# Mutations in a minibinder against a C-type lectin domain-containing protein from Clupeocephala

Target sequence: MRMFGITSGHLESLLLMSAVKPPPTPSPGDGKCLPFFAPYGRYCYFMYDGAEGFSWNDARHYCQSVRTELTSIHSRAEIEFIRNLNFTKKHNIWIGLTRDRNFGWGWTDKTSLGFVNWAQGEPNSAFHPGDIAEENCVEMYLDGRWNDNNCLQKRGFACRHRQCKEFLASFLWIFYFEF

Starting binder sequence: MKFTIKEMFEKSKAFLKKNGYEEAIPDVEKLFAKHVKKSGSEVDASEKDKQAFFDALADLIESLA

Folding the sequences together gives this model.
């Protein structure tokens, strides 16, 4: 009945109730999304918003297992689209921003880090016990702002992939019922 | 990955045949042989080796269209 987390009528109503002009809807791409992914611009997004959260590493492994990556974010319009996929609002969501001790913050999909949306006072430099040699991980709050946190916390998460040709999508669909 | 390397191989060949891409089946066979040699088993491969074969198949399919 409902597309993953979205019905066309319900989503449109929620956007109109935001009390600000909604961000422009990008033109649809000419490709396809994998099953349960929602299109936005040239990309497709999957939101896990169920009650049982995932650690950041488990979330990333899930995304990679379906040939996607934890989402990067490059504009305020993209923030609004992604956060509105989180219908249940049970958890903040993991995104693909992580810290390497030597190289600083970066997106796991290797896109350039320019746009940021840190919450007030973030990122902080809080040490997380058990992660001395590990990079910090970034969650997006329900309001779209970012927080660095212990990667072992259980959160929802968002995966992203570039829209793909229909032929490839048809092939991948053969295997998706088993994830 | 739920599917074995053998199952992924057979499903990929069937997909190519159904869609008129039989000329690519030898390339799938080469990938299969390479990945079975690396994994040591077409039915009992590690999750890492199964994922590697799946990714290689997807890359091949993408190249055809």
């Amino acid at each position: 009945m409902r597309m993953f987390g979205i019905t066309s009528g319900h989503l449109e109503s929620l956007l109109l109730m935001s009390a600000v002009k909604p961000p422009p809807t990008p033109s649809p791409g000419d490709g396809k999304c994998l099953p349960f992914f929602a299109p936005y611009g040239r990309y497709c997004y999957f939101m896990y918003d169920g009650a049982e959260g995932f650690s950041w590493n488990d979330a990333r492994h899930y995304c990679q297992s379906v040939r996607t990556e934890l989402t990067s974010i490059h504009s305020r319009a993209e923030i609004e689209f992604i956060r509105n996929l989180n219908f249940t609002k049970k958890h903040n969501i993991w995104i693909g921003l992580t810290r390497d001790r030597n190289f600083g913050w970066g997106w796991t999909d290797k896109t350039s880090l320019g746009f940021v949306n840190w919450a007030q006072g973030e990122p902080n430099s809080a040490f997380h016990p058990g992660d001395i040699a590990e990079e910090n991980c970034v969650e997006m709050y329900l309001d779209g702002r970012w927080n660095d946190n212990n990667c072992l916390q259980k959160r929802g998460f968002a995966c992203r992939h570039r829209q793909c040709k229909e032929f490839l999508a048809s092939f991948l669909w053969i295997f998706y019922f088993e994830f | 990955m739920k599917f074995t390397i053998k199952e992924m191989f057979e499903k990929s060949k069937a997909f190519l045949k159904k869609n008129g891409y039989e000329e690519a089946i030898p390339d799938v066979e080469k990938l299969f042989a390479k990945h079975v040699k690396k994994s040591g088993s077409e039915v009992d491969a590690s999750e890492k080796d199964k994922q590697a074969f799946f990714d290689a198949l997807a890359d091949l399919i993408e190249s055809l269209a």

All structures and changes in binding described here are computed rather than measured.

## Design 1: M1E/F15Y/E62K

In the starting binder, Met1 has no steady contact, Phe15 lies against the target's Phe167, Ser170, Phe171 and Ile174, and Glu62 touches its Leu168. Through M1E/F15Y/E62K, predicted affinity falls. No reliable binding pose emerges. Tyrosine may bring a hydroxyl into a largely nonpolar patch, but the accompanying charge changes could also be responsible.

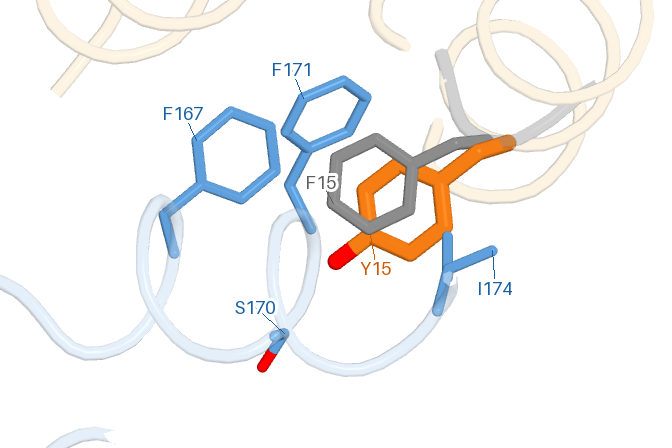
F15Y overlaid on the parent's pose, with the old side chain gray, the new one orange, and target Phe167, Ser170, Phe171 and Ile174 blue. The close-ups each come from a single predicted structure, whose polar contacts are dashed; the discussion ignores those that don't recur across predictions.

## Design 2: F3I/F15E

The binder's Phe3 rests on target Phe175, and its Phe15 covers the patch around target Phe171. F3I/F15E weakens the predicted interaction. The binder cannot be placed with confidence. Both aromatic rings are lost, and burying glutamate's charge among hydrophobic side chains is probably costly.

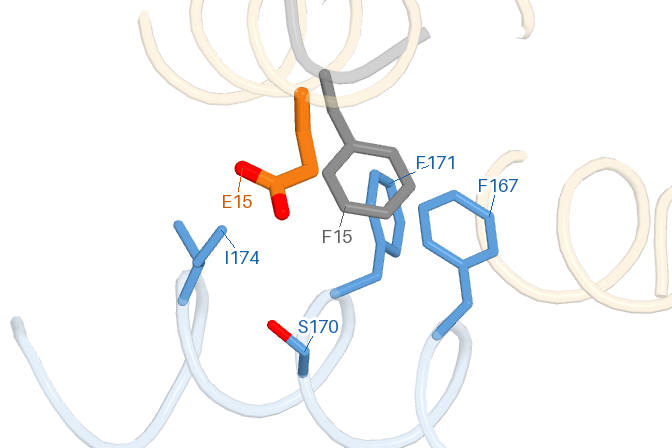
F15E beside target Phe167, Ser170, Phe171 and Ile174.

## Design 3: L57V/E62I

On the binder's third helix, Leu57 meets target Phe171 and Glu62 meets target Leu168. The binder is changed by L57V/E62I, and the computed result is impaired binding. Its placement is uncertain. Valine may be too short to reach Phe171, and both replacements branch at the β-carbon, which helices tend to disfavor.

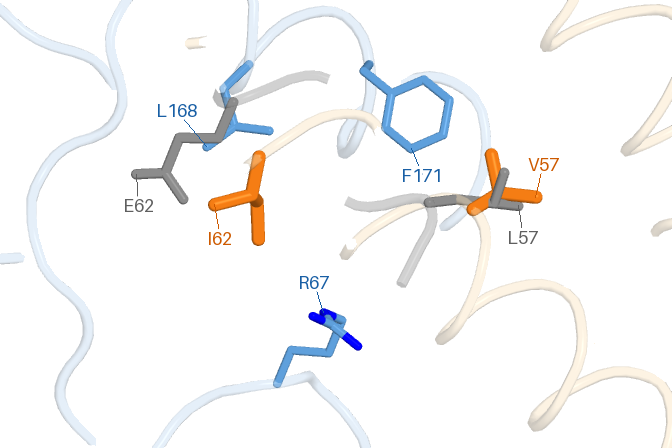
L57V and E62I with target Arg67, Leu168 and Phe171.

## Design 4: F3Y/F54H/A58I

Binder Phe3 touches the target's Phe175, Phe54 touches its Arg67, Leu172 and Phe175, and Ala58 sits against its Arg67. Put simply, F3Y/F54H/A58I is expected to make the binder hold less tightly. No dependable pose shows why, although isoleucine could crowd a space that fits alanine.

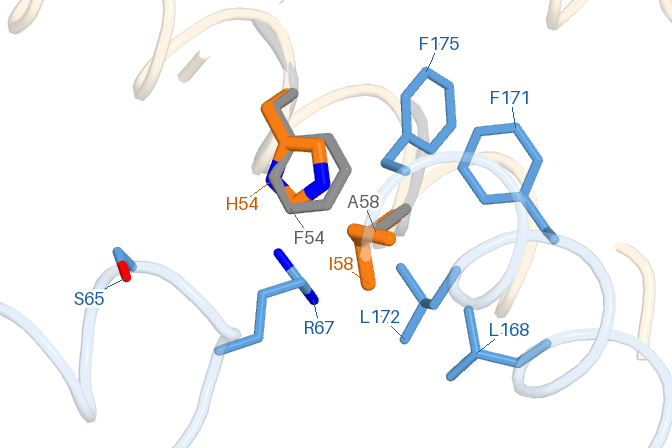
F54H and A58I overlaid on the parent's pose, near target Arg67, Leu172 and Phe175.

## Design 5: K11Q/F15Y

In the binder's first helix, Lys11 lies along target Ile174 and Phe175, a turn away from Phe15 and its contacts around target Phe171. Introduced into the parent, K11Q/F15Y loosens modelled binding. The arrangement of the complex is unresolved. The recurrence of F15Y in a weaker design casts suspicion on the hydroxyl, though shortening Lys11 may also sacrifice nonpolar contact.

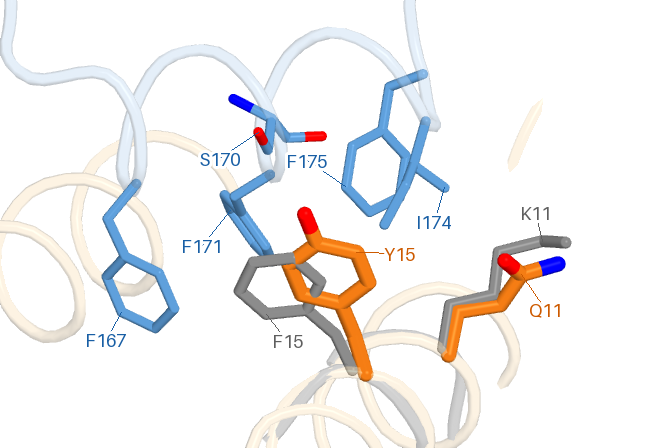
K11Q and F15Y overlaid on the parent's pose, with target Phe167, Phe171, Ile174 and Phe175.

## Design 6: F15M/D55E

Binder Phe15 faces the target's hydrophobic helix, while Asp55 forms a salt bridge and a backbone hydrogen bond with target Arg67. Adding F15M/D55E should make binding weaker. The prediction offers no trustworthy pose. Hydrophobicity and charge are both preserved, so shape may matter: methionine lacks a flat ring, and glutamate extends the charge further. The starting binder remains the parent.

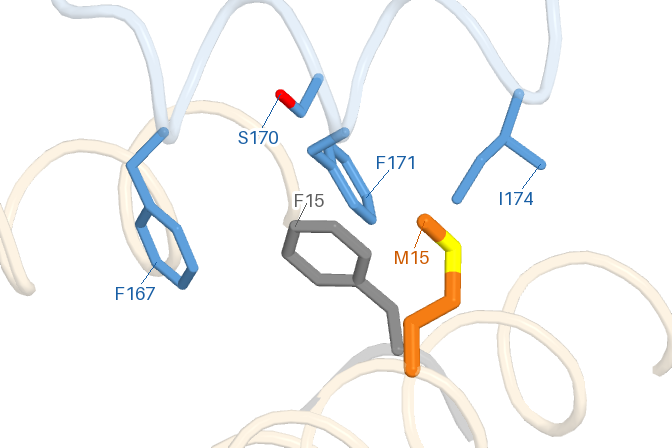
F15M overlaid on the parent's pose, against target Phe167, Ser170, Phe171 and Ile174.

## Design 7: F54R/I61M

Binder Phe54 contacts the target's Arg67, Leu172 and Phe175, and Ile61 contacts its Phe167, Leu168 and Phe171. Through F54R/I61M, predicted affinity rises sharply, and this design becomes the parent.

Arg54 lies against target Phe175 and Tyr176, while Met61 keeps Phe167 and Phe171. Tyr176 also gains a hydrogen bond from binder Asp55 and contact with Ala58, and binder Phe3 reaches target Ile174. Losses include the Lys2 salt bridge to target Glu178, the Ser12 contact with target Phe171 and the Asp55 backbone bond to target Arg67.

Recruiting Tyr176 plausibly outweighs these losses, since arginine's long, flat-tipped side chain suits aromatic neighbors. Methionine's flexibility may help too, and the two contributions cannot be separated.

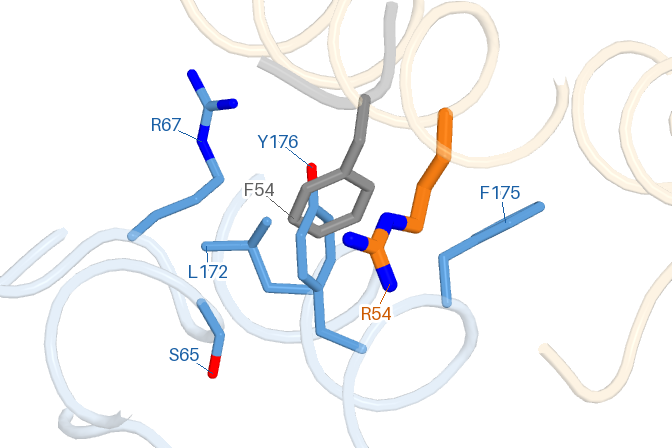
F54R among target Ser65, Arg67, Leu172, Phe175 and Tyr176.

## Design 8: Y21R/E62F/L64Y

The parent's Tyr21 and Leu64 both touch target Phe167, and its Glu62 now pairs with target Arg67 while touching Leu168. Y21R/E62F/L64Y greatly weakens the predicted interaction. No convincing pose is found. Phenylalanine cannot form the salt bridge, and the other mutations may disturb the enclosure of Phe167.

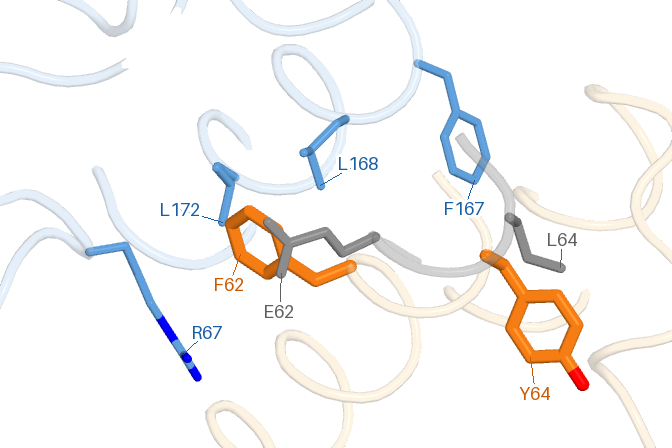
E62F and L64Y near target Arg67, Phe167, Leu168 and Leu172.

## Design 9: E62Y/L64Q

Binder Glu62 contacts target Arg67 and Leu168, and Leu64 adjoins target Phe167. The binder is changed by E62Y/L64Q, and the modelled consequence is severely impaired binding. Its position on the target is unclear. Removing the negative charge near Arg67 and placing a polar amide beside Phe167 could each contribute.

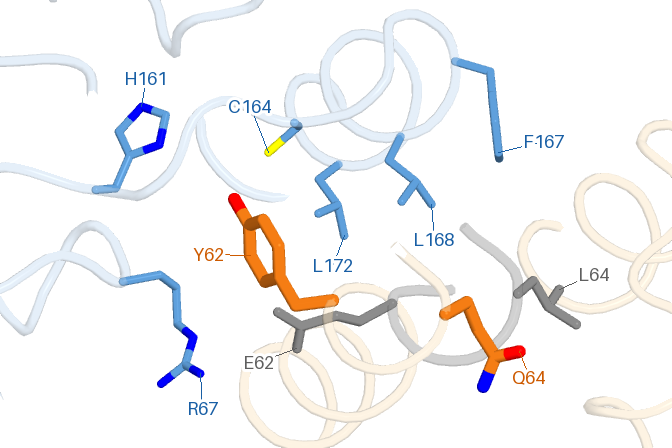
E62Y and L64Q with target residues including Arg67, Phe167 and Leu168.

## Design 10: F15I/N19L

Binder Phe15 spans the target helix from Phe167 to Ile174, and Asn19 also touches target Phe167. Put simply, F15I/N19L is predicted to make the binder hold far less tightly. The complex has no well-defined pose. Both replacements are hydrophobic, which again suggests that nonpolar character cannot substitute for the ring's shape, although N19L may carry its own cost.

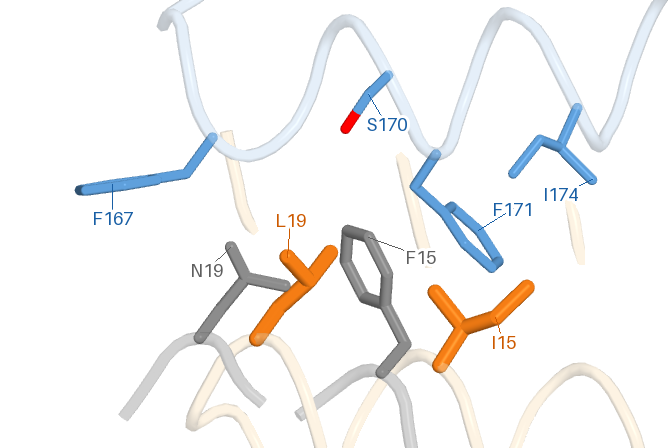
F15I and N19L beside target Phe167, Ser170, Phe171 and Ile174.

## Design 11: E22P/K50R/A65Q

Binder Glu22 and Lys50 make no lasting target contact, and the terminal Ala65 only grazes target Lys165, Phe167 and Leu168. Introduced into the parent, E22P/K50R/A65Q tightens computed binding, and all three mutations are carried forward.

Pro22 and Arg50 stay clear of the target, whereas Gln65 settles against its Lys165 and Leu168. Binder Arg54 gains a hydrogen bond to the backbone of target Phe175, Ser12 meets that same residue, and Phe3 moves from target Ile174 to Glu178. Glutamine's longer reach is a plausible cause, but Pro22 and Arg50 could act indirectly on the binder's fold.

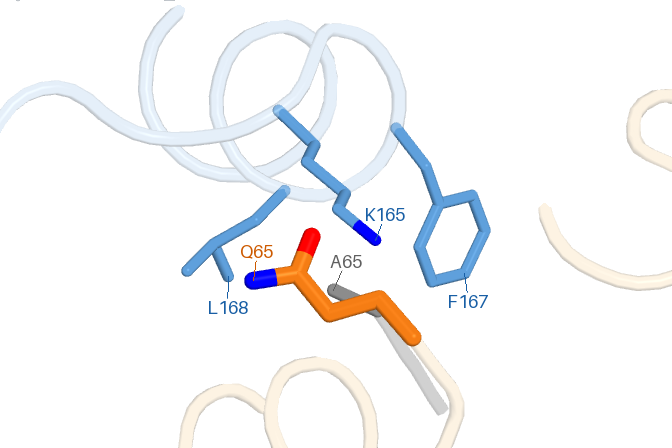
A65Q with target Lys165, Phe167 and Leu168.

## Design 12: K2Y/M8V/L57I

The parent's Lys2 makes a backbone hydrogen bond with target Glu178, Met8 touches target Phe175, and Leu57 touches target Phe171. Adding K2Y/M8V/L57I should make binding much weaker. No credible pose results. The β-branched replacements may fit these aromatic rings poorly, and tyrosine removes a positive charge near Glu178.

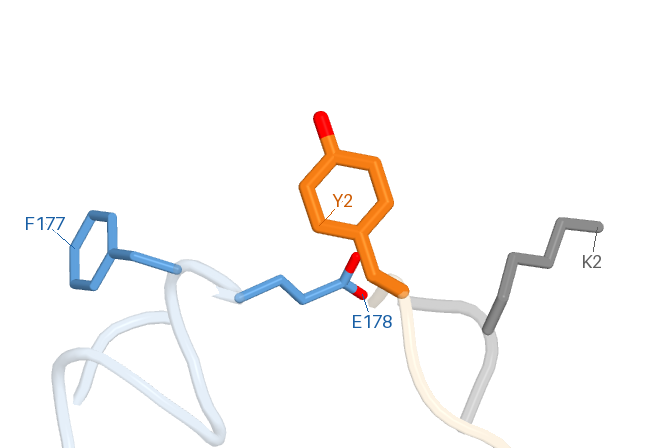
K2Y overlaid on the parent's pose, near target Phe177 and Glu178.

## Design 13: K2Q/M8W

Binder Lys2 bonds to target Glu178, and Met8 rests against target Phe175. Through K2Q/M8W, predicted affinity falls steeply. The binder's placement is again doubtful. Tryptophan may be too bulky where valine was perhaps too short, but both designs also replace Lys2, so either position could explain the losses.

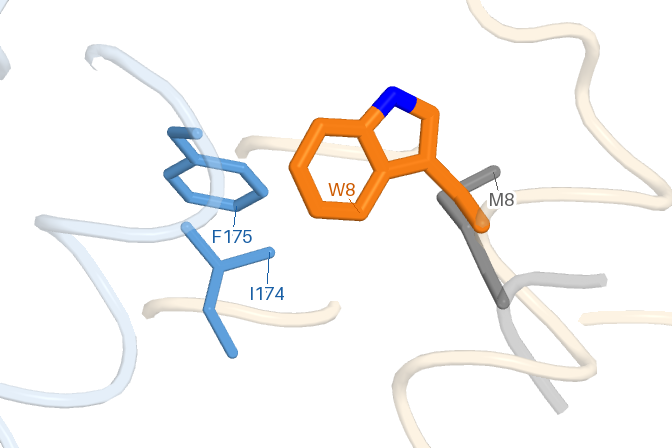
M8W beside target Ile174 and Phe175.

## Design 14: R54F/M61I

Binder Arg54 lies against and hydrogen-bonds with target Phe175 and Tyr176, while Met61 contacts target Phe167 and Phe171. R54F/M61I, which restores the starting residues, greatly weakens the predicted interaction.

Phe54 returns to the target's Arg67, Leu172 and Phe175, and Ile61 regains its Leu168. Some contacts appear elsewhere, including a hydrogen bond from binder Gln51 to the backbone of target Ser65. However, binder Asp55 loses its bond to target Tyr176, and Lys2 its bond to target Glu178. The reversal supports the value of Arg54 and Met61 as a pair, probably through the network around Tyr176.

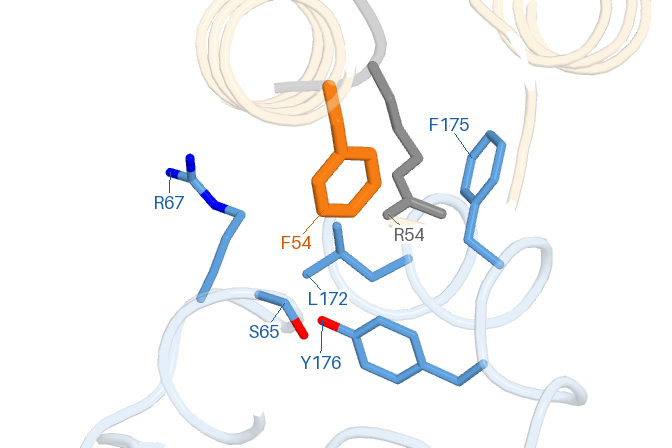
R54F among target Ser65, Arg67, Leu172, Phe175 and Tyr176.

## Design 15: S12V/D55V/D59Y

Binder Ser12 touches target Phe175, Asp55 and Asp59 form salt bridges with target Arg67, and Asp55 also bonds to target Tyr176. The binder is changed by S12V/D55V/D59Y, and a large impairment of binding is predicted. No reliable pose remains. Losing both carboxylates probably leaves Arg67 and Tyr176 short of polar partners, while valine may crowd Phe175.

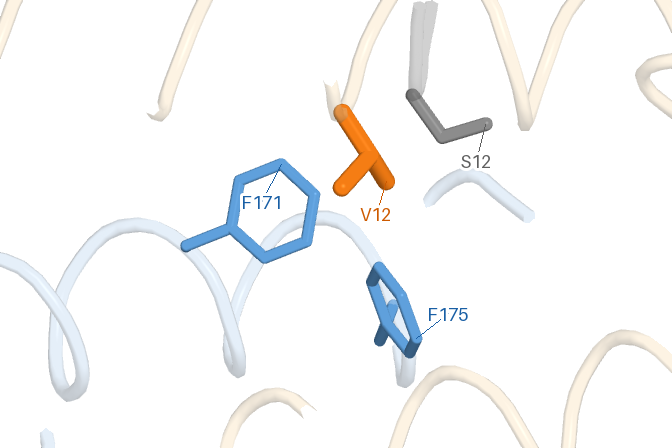
S12V with target Phe171 and Phe175.

## What the predictions favor

Design 11 is the best overall. It carries E22P/K50R/F54R/I61M/A65Q, has a confidently modelled interface, and is predicted to bind far better than the starting binder.

Final binder sequence: MKFTIKEMFEKSKAFLKKNGYPEAIPDVEKLFAKHVKKSGSEVDASEKDRQAFRDALADLMESLQ

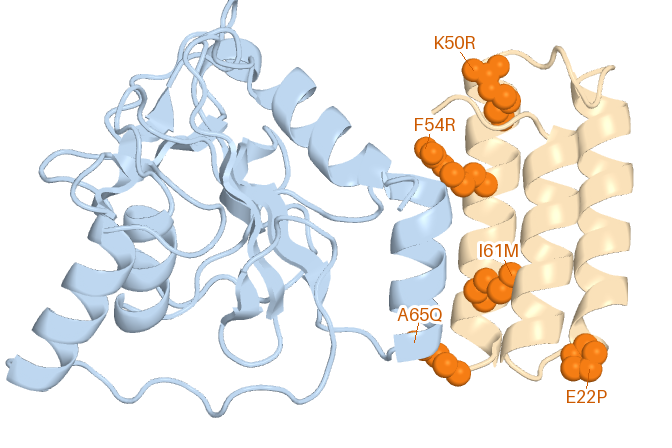
The final complex, with the target pale blue, the binder pale orange, and side chains that differ from the start as orange spheres.

The predictions favor close nonpolar coverage of the target's Phe167, Phe171 and Phe175. The binder supplies this with an aromatic ring at Phe15 and unbranched or leucine side chains at Met8, Leu57, Met61 and Leu64, assisted by Tyr21. Small residues at binder positions 12 and 58 appear to fit the close approach to the target.

Around this core, the favored design uses Arg54 and Asp55 to engage target Tyr176, and the acidic Asp55, Asp59 and Glu62 to pair with target Arg67. At the binder's ends, Lys2 meets target Glu178, and Gln65 reaches target Lys165 and Leu168.

The predictions argue against replacing Phe15, removing the acidic residues, reverting Arg54 and Met61 together, or introducing β-branched side chains at positions 8 and 57. Because every design combines mutations, these preferences for individual positions remain inferences.